The target is a bacterial hemerythrin: MTQTPDLDVRELAPAQRHSTIFGTWSALPPGEAFILVNDHDPKPLSYQFAAEHPGEYTWDYQENGPEVWRVKIGKTDKSA

The starting binder is a nanobody, numbered sequentially along its chain: EVKLVESGGGLVQPGGSLRLSCAASGRISDIIIMGWYRQTPGKQRDLVAGIVISGLLLYGDSVKGRFTISRDNTKNTVYLQMNSLKPEDTAVYYCAALDKRYYGRLEPAYWGQGTQVTVSS

Backbone model:
């Protein structure tokens, strides 16, 4: 399957959402991605990626609310 | 603490199949991903397959279409069905679990003992 899979966190407990998103990203092979599906703008998360993993991630909005936010979050080859 | 108990490794011919199992017990509430990594000498452990608590499945590029990860939610057990095995799949396979407390680190918090898979004619 070459399509980018969804990581839907809307049904996860709030305390698990950040760690699941970062854990999934951390586990991605280089060049791979997932679509984060969230019930609000995950922009604060992008600031954390920029601070902690500069040059190692990609961030591309696919849907910008107001009800559902979809962001393609990927891993570059730089971490390898 | 979490205990991971793995089984299913061995020696097979190219084109063969194996099924690995990993049962988790203990304080599993902090586990956000379970899966399999493999390691050849002198290299880091690479993700083979993972299953995220959301249900998302992850596969390393070299195993896509040949390996399938699945989970039995009632037993906290994950399985790796390995089909069409190739000599380059030869490695020590580790069951692993990623803990939410380590989400900013690049390594799982818990590891099994490892099981050798050897694909050789």
């Amino acid at each position: 399957m070459t399509q980018t899979p969804d990581l839907d966190v809307r049904e996860l407990a709030p305390a698990q959402r950040h760690s699941t998103i970062f854990g999934t990203w951390s586990a991605l092979p280089p060049g791979e991605a997932f679509i984060l599906v969230n019930d609000h703008d995950p922009k604060p998360l992008s600031y954390q990626f920029a601070a902690e993993h500069p040059g190692e991630y990609t961030w591309d909005y696919q849907e910008n609310g107001p009800e559902v936010w979809r962001v393609k979050i990927g891993k570059t080859d730089k971490s390898a | 603490e979490v205990k991971l108990v793995e089984s299913g490794g061995g020696l097979v011919q190219p084109g063969g199949s194996l099924r690995l199992s990993c049962a988790a017990s203990g304080r599993i509430s902090d586990i956000i991903i379970m899966g399999w990594y493999r390691q050849t000498p002198g290299k880091q452990r690479d993700l083979v397959a993972g299953i995220v608590i959301s249900g998302l499945l992850l596969y390393g590029d070299s195993v896509k279409g040949r390996f399938t990860i699945s989970r039995d939610n009632t037993k906290n057990t994950v399985y790796l069905q390995m089909n069409s095995l190739k000599p380059e799949d030869t490695a020590v396979y580790y069951c692993a679990a990623l803990d939410k407390r380590y989400y900013g680190r690049l390594e799982p918090a818990y590891w099994g003992q490892g099981t050798q898979v050897t694909v050789s004619s």

All structures and binding outcomes here are computational predictions, and none comes from an assay.

Applied to this binder, Ile33→Thr and Arg105→Asn are predicted to be highly detrimental to binding. Ile33, in CDR1, rests against target Gly23, while Arg105, in CDR3, only grazes target Ser26. The variant cannot be placed reliably on the target. Making position 33 polar may spoil a nonpolar contact, but the two swaps are not separated. The starting design remains the template, the best design so far, on which the next step builds.

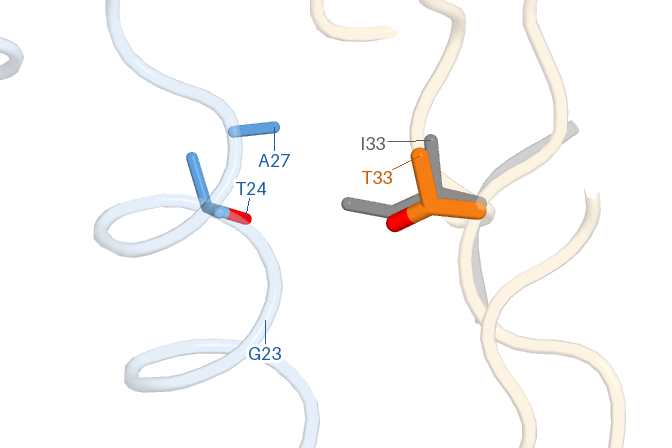
Ile33→Thr near target Gly23, Thr24 and Ala27, with the old side chain gray, the new one orange and target residues blue. Only one of the repeated predictions is pictured each time, with dashes for its possible hydrogen bonds; only those that persist from model to model count as bonds in the text.

Predicted affinity following Leu98→Trp turns out higher. Leucine at this CDR3 position meets target Gly23, whereas tryptophan lies against Ser26 and Ala27, and its broad ring probably covers the helix surface better. Binder Leu106 also gains a contact with target His53. This variant becomes the template.

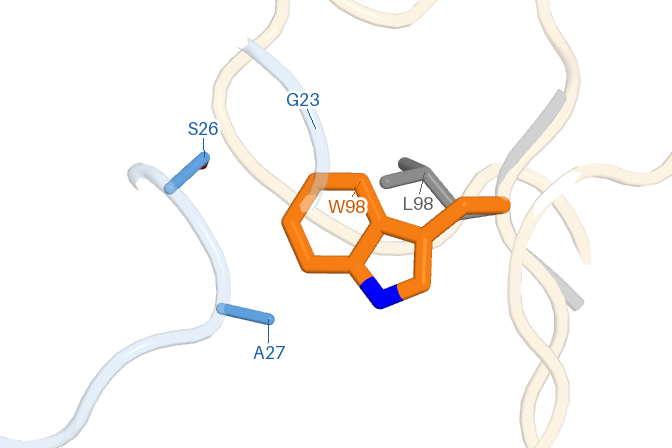
Leu98→Trp beside target Gly23, Ser26 and Ala27.

With Leu58→Tyr and Tyr103→Gln, the binder is expected to bind far less avidly. Leu58, in CDR2, touches target Thr24. Tyr103, in CDR3, sits against target His18, Ser19 and Phe22 and hydrogen-bonds to His18. No dependable complex emerges, so either the lost ring at 103 or the added bulk at 58 could be responsible.

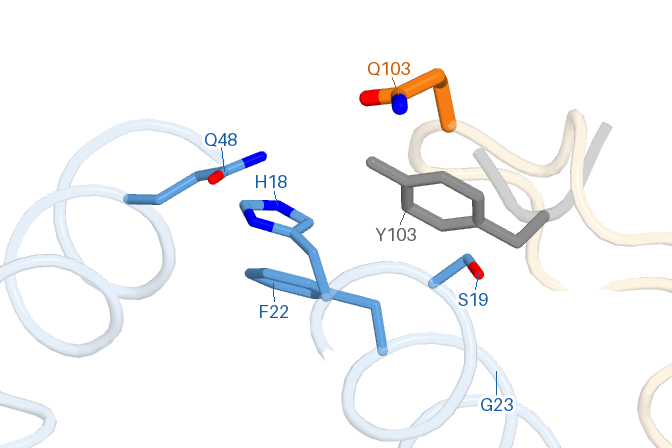
Tyr103→Gln, overlaid on the template's pose, near target His18, Ser19 and Phe22.

Applied to the template, Lys100→Leu in CDR3 is predicted to be about neutral. Lysine only skims target Gln16 and Ser19. Leucine hydrogen-bonds to Ser19 through the backbone, but binder Leu106 loses its backbone bond to target Ser26. Gain and loss may cancel, and the template keeps lysine.

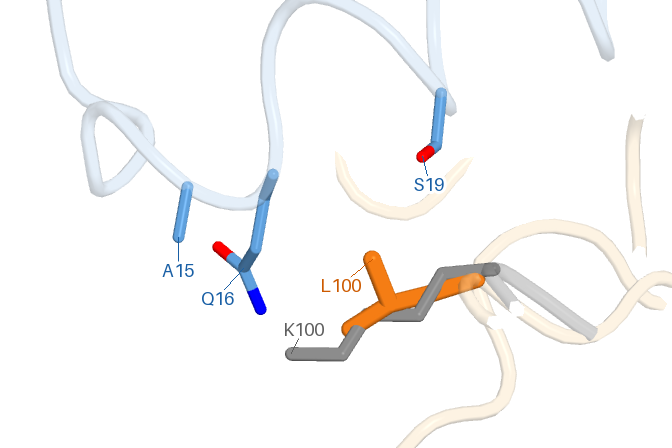
Lys100→Leu beside target Ala15, Gln16 and Ser19.

Computed affinity following Ile53→Phe turns out far lower. This CDR2 isoleucine fits against target Leu12 and Gln16, and the variant has no convincing bound arrangement. Both side chains are hydrophobic, which suggests that the difficulty lies in the ring's size or shape.

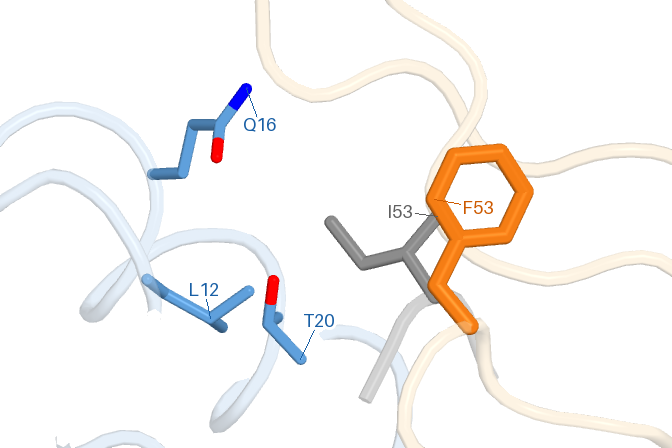
Ile53→Phe near target Leu12, Gln16 and Thr20.

With Ile53→Tyr and Lys100→Tyr, the binder is modelled as binding far less avidly. Again a ring replaces the isoleucine facing target Leu12 and Gln16, and again the placement is uncertain. This agrees with a site unsuited to aromatics, although the swap at the lightly engaged position 100 may contribute.

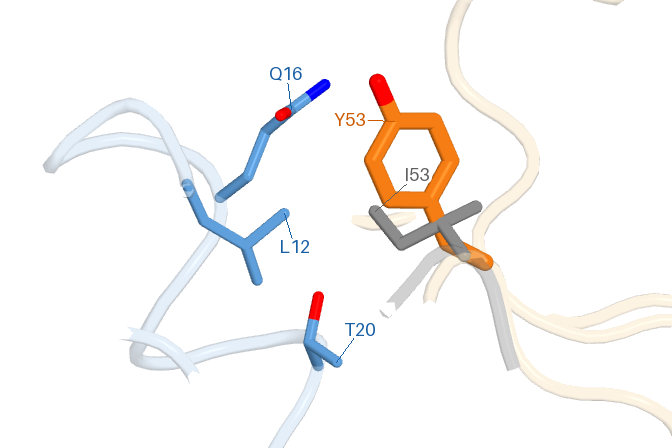
Ile53→Tyr near target Leu12, Gln16 and Thr20.

Applied together, Ser54→Trp and Trp98→Thr are predicted to be very damaging to binding. Ser54, in CDR2, lies at the edge of contact with target Leu7, Asp8 and Leu12, where tryptophan may not fit. Threonine at 98 probably cannot cover target Ser26 and Ala27 as the ring does. There is no trustworthy structure to test either idea, and the template stands.

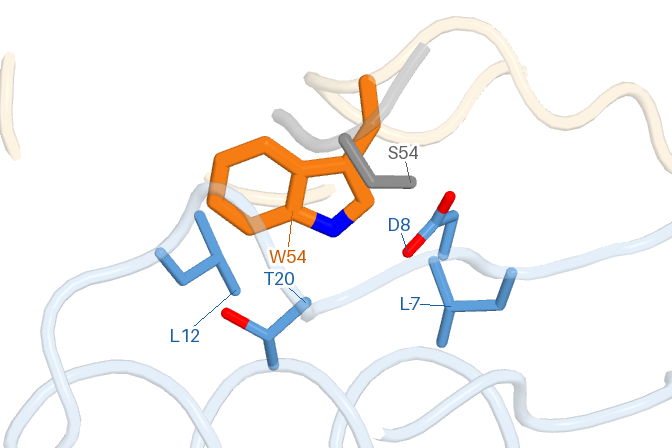
Ser54→Trp among target Leu7, Asp8 and Leu12.

Modelled affinity following Ser54→Thr and Leu56→Met turns out higher. With its extra methyl group, Thr54 settles against target Leu7 and Leu12. Met56, also in CDR2, keeps leucine's contacts with target Pro5 and Leu7 and adds Asp6, Thr24 and Phe34, plausibly because it is longer and more flexible. Binder Val52 also reaches target Leu7, although Ile53 leaves target Gln16 and Leu106 loses its backbone bond to target Ser26. Both swaps enter the template.

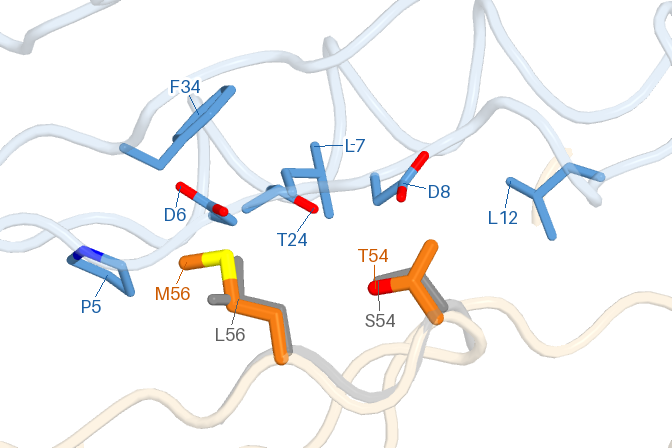
Ser54→Thr and Leu56→Met with target Pro5, Asp6, Leu7, Leu12, Thr24 and Phe34.

With Ile33→Phe and Leu106→Phe, the binder is predicted to hold the target far less avidly. Position 33 shifts from target Gly23 and Thr24 to Ala27, and position 106, in CDR3, from target His53 to Trp25. Binder Tyr103 gains target His18. The contacts alone do not explain so large a drop, though a ring may fit poorly where Ile33 meets the helix.

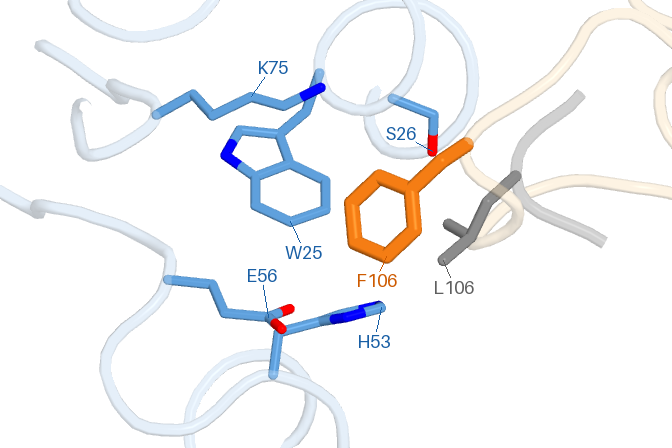
Leu106→Phe near target Trp25, Ser26 and His53.

Applied to the same template, Leu58→Pro is predicted to be severely detrimental. Leu58 now only brushes target Ala27 and Leu28, yet the variant finds no reliable position on the target. Proline restricts the backbone and lacks an amide hydrogen, so it may distort the strand supporting CDR2.

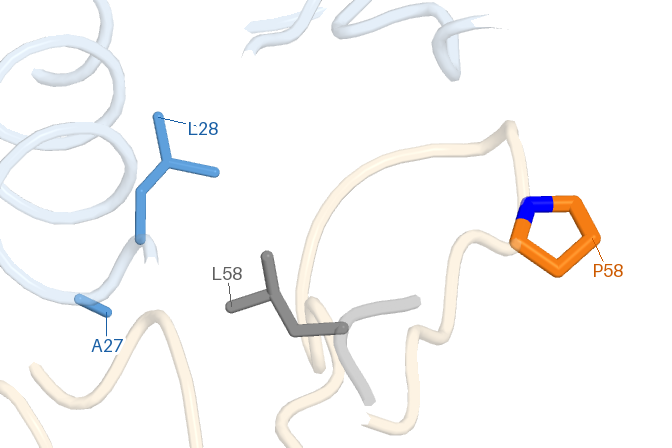
Leu58→Pro, overlaid on the template's pose, beside target Ala27 and Leu28.

Predicted affinity following Ile32→Gln and Lys100→Asn turns out lower. In CDR1, position 32 trades packing against target Ser19 for a hydrogen bond to Thr20, while Asn100 hardly reaches Ser19. Binder Tyr103 also loses its hold on target Ser19 and Phe22. The new polar bond apparently does not repay the lost packing, and neither swap is kept.

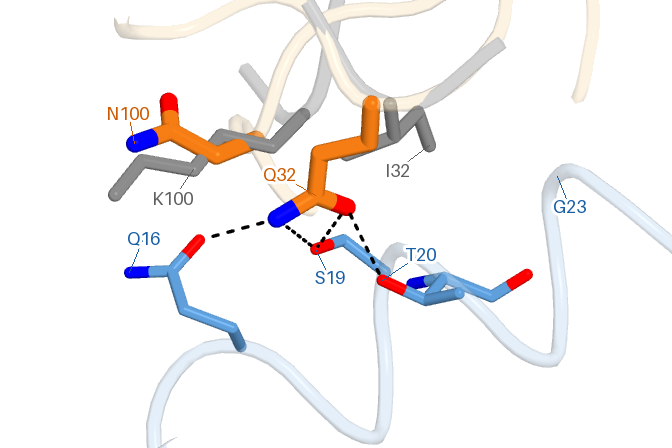
Ile32→Gln and Lys100→Asn near target Gln16, Ser19 and Thr20.

With Val52→Ile and Tyr59→Val in CDR2, the binder is expected to bind much as before. Ile52 retains target Leu7 and adds Thr24, while position 59 gives up a faint contact with target Pro29. Binder Leu58 gains target Ala27, but Met56 loses target Thr24. Packing seems merely redistributed, and the template is unchanged.

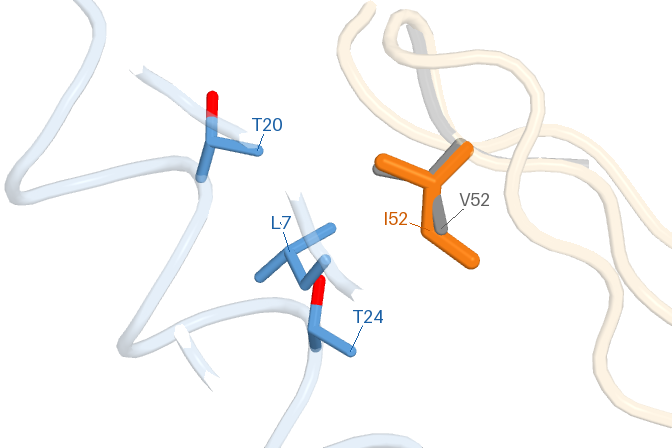
Val52→Ile beside target Leu7, Thr20 and Thr24.

Applied alone, Ile33→Val is predicted to be detrimental to binding. Valine is one carbon smaller and scarcely reaches target Gly23 and Thr24. Binder Val52 also loses target Leu7, and new contacts from Ile53 to target Thr20 and Leu58 to target Ala27 do not compensate. Isoleucine's reach appears to matter here.

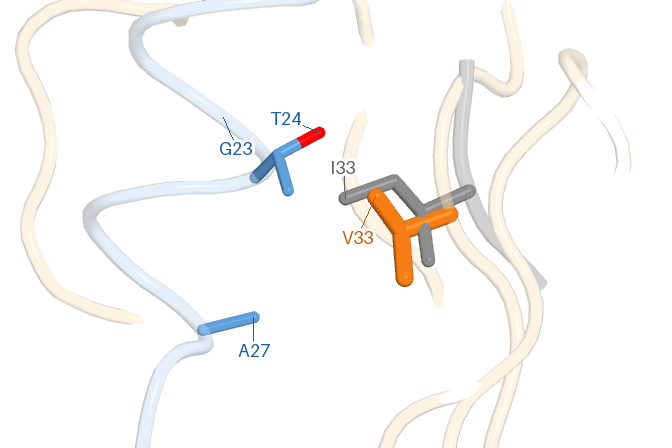
Ile33→Val facing target Gly23, Thr24 and Ala27.

Computed affinity following Ser29→Thr and Val52→Leu turns out much lower. Ser29, in CDR1, makes only glancing contact with target Gln16, while Val52 rests on target Leu7. The variant yields no credible complex. Position 52 may prefer the branching near the backbone that valine and isoleucine share, but an effect of Thr29 cannot be excluded.

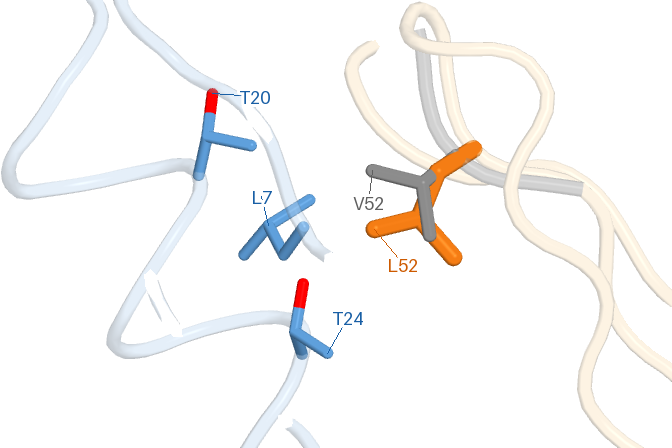
Val52→Leu beside target Leu7, Thr20 and Thr24.

With Met56→Leu and Trp98→Phe, the binder is predicted to bind less avidly. Leu56 holds target Pro5, Asp6 and Leu7 but lets go of Thr24 and Phe34, and Phe98 keeps target Ala27 without Ser26. Although binder Leu58 picks up target Thr24, reduced coverage at the swapped positions is the likely cost. The template retains methionine and tryptophan.

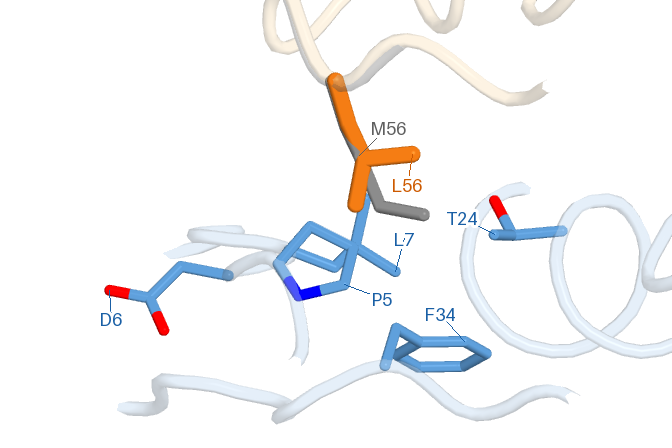
Met56→Leu with target Pro5, Asp6, Leu7, Thr24 and Phe34.

Applied to this binder, Leu106→Asn is predicted to be roughly neutral. Packing against target His53 gives way to a hydrogen bond with target Ser26, which suggests that the leucine contact is replaceable. The swap is not carried forward.

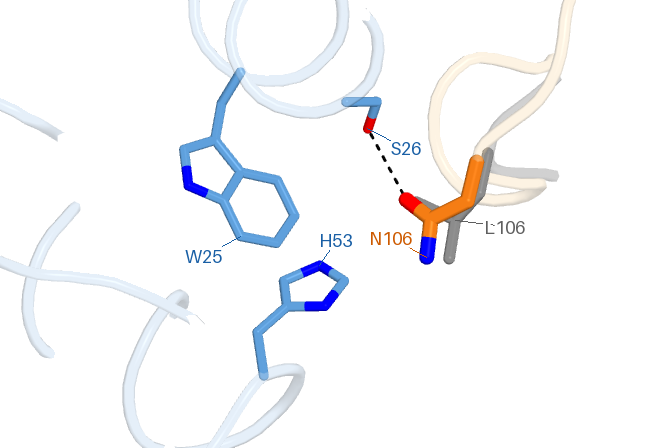
Leu106→Asn near target Trp25, Ser26 and His53.

Modelled affinity following Leu106→Gly and Glu107→Met turns out higher. Gly106 gives up target His53 and only grazes Ser26, and neither residue at 107 touches the target consistently, so the contacts do not explain the gain. A freer CDR3 backbone or the removal of a negative charge might help. Both swaps join the template.

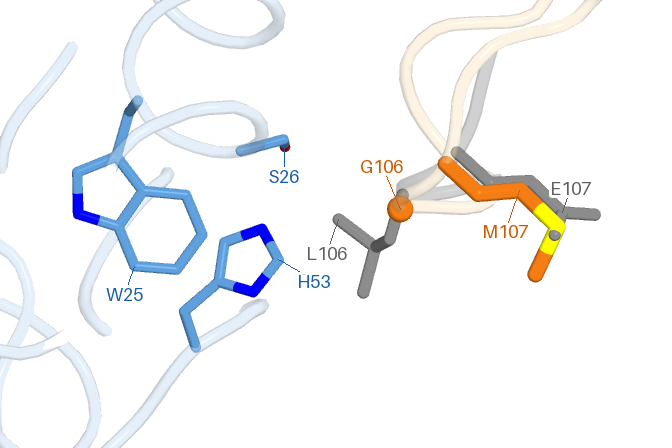
Leu106→Gly and Glu107→Met with target Trp25, Ser26 and His53.

The best design of the series carries Ser54→Thr, Leu56→Met, Leu98→Trp, Leu106→Gly and Glu107→Met. Its interface is modelled with confidence, and it is predicted to bind far better than the starting design.

Its sequence is: EVKLVESGGGLVQPGGSLRLSCAASGRISDIIIMGWYRQTPGKQRDLVAGIVITGMLLYGDSVKGRFTISRDNTKNTVYLQMNSLKPEDTAVYYCAAWDKRYYGRGMPAYWGQGTQVTVSS

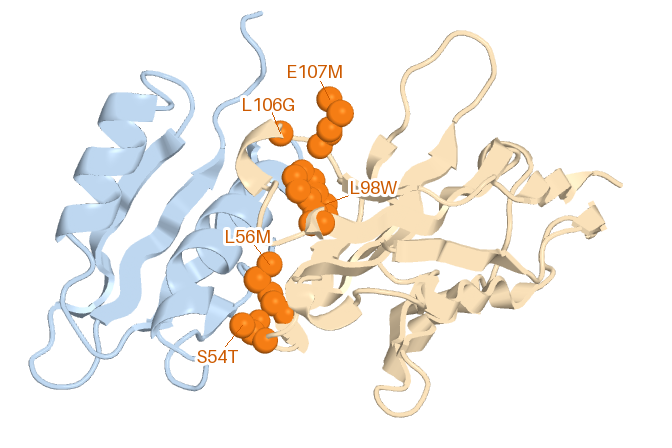
The whole final complex, with the target pale blue, the binder pale orange and side chains that differ from the start as orange spheres.

Against this target, the predictions favor closely fitted, mostly nonpolar packing. In CDR2 they favor compact branched side chains against target Leu7 and Leu12: valine or isoleucine at 52, isoleucine at 53 and threonine at 54. Alongside these, a long, flexible methionine at 56 spans target Pro5, Asp6, Leu7, Thr24 and Phe34. Along the target helix, they favor isoleucine at binder position 33 against Thr24, tryptophan at 98 over Ser26 and Ala27, and probably tyrosine at 103 against Ser19 and Phe22. In the framework, Leu47 meets target Pro29, and Lys64 forms a salt bridge with target Glu32, close to the binder's like-charged Asp61, but no step tests these positions.

Binder positions 100 and 106 tolerate some change, and glycine at 106 paired with methionine at 107 is favored. The predictions argue against aromatic rings at 53, a shorter side chain at 33 and proline at 58. Less certainly, because the evidence comes from paired swaps, they also disfavor bulky rings at 33 or 54, leucine at 52, and giving up the packing at 32 or 103 for glutamine.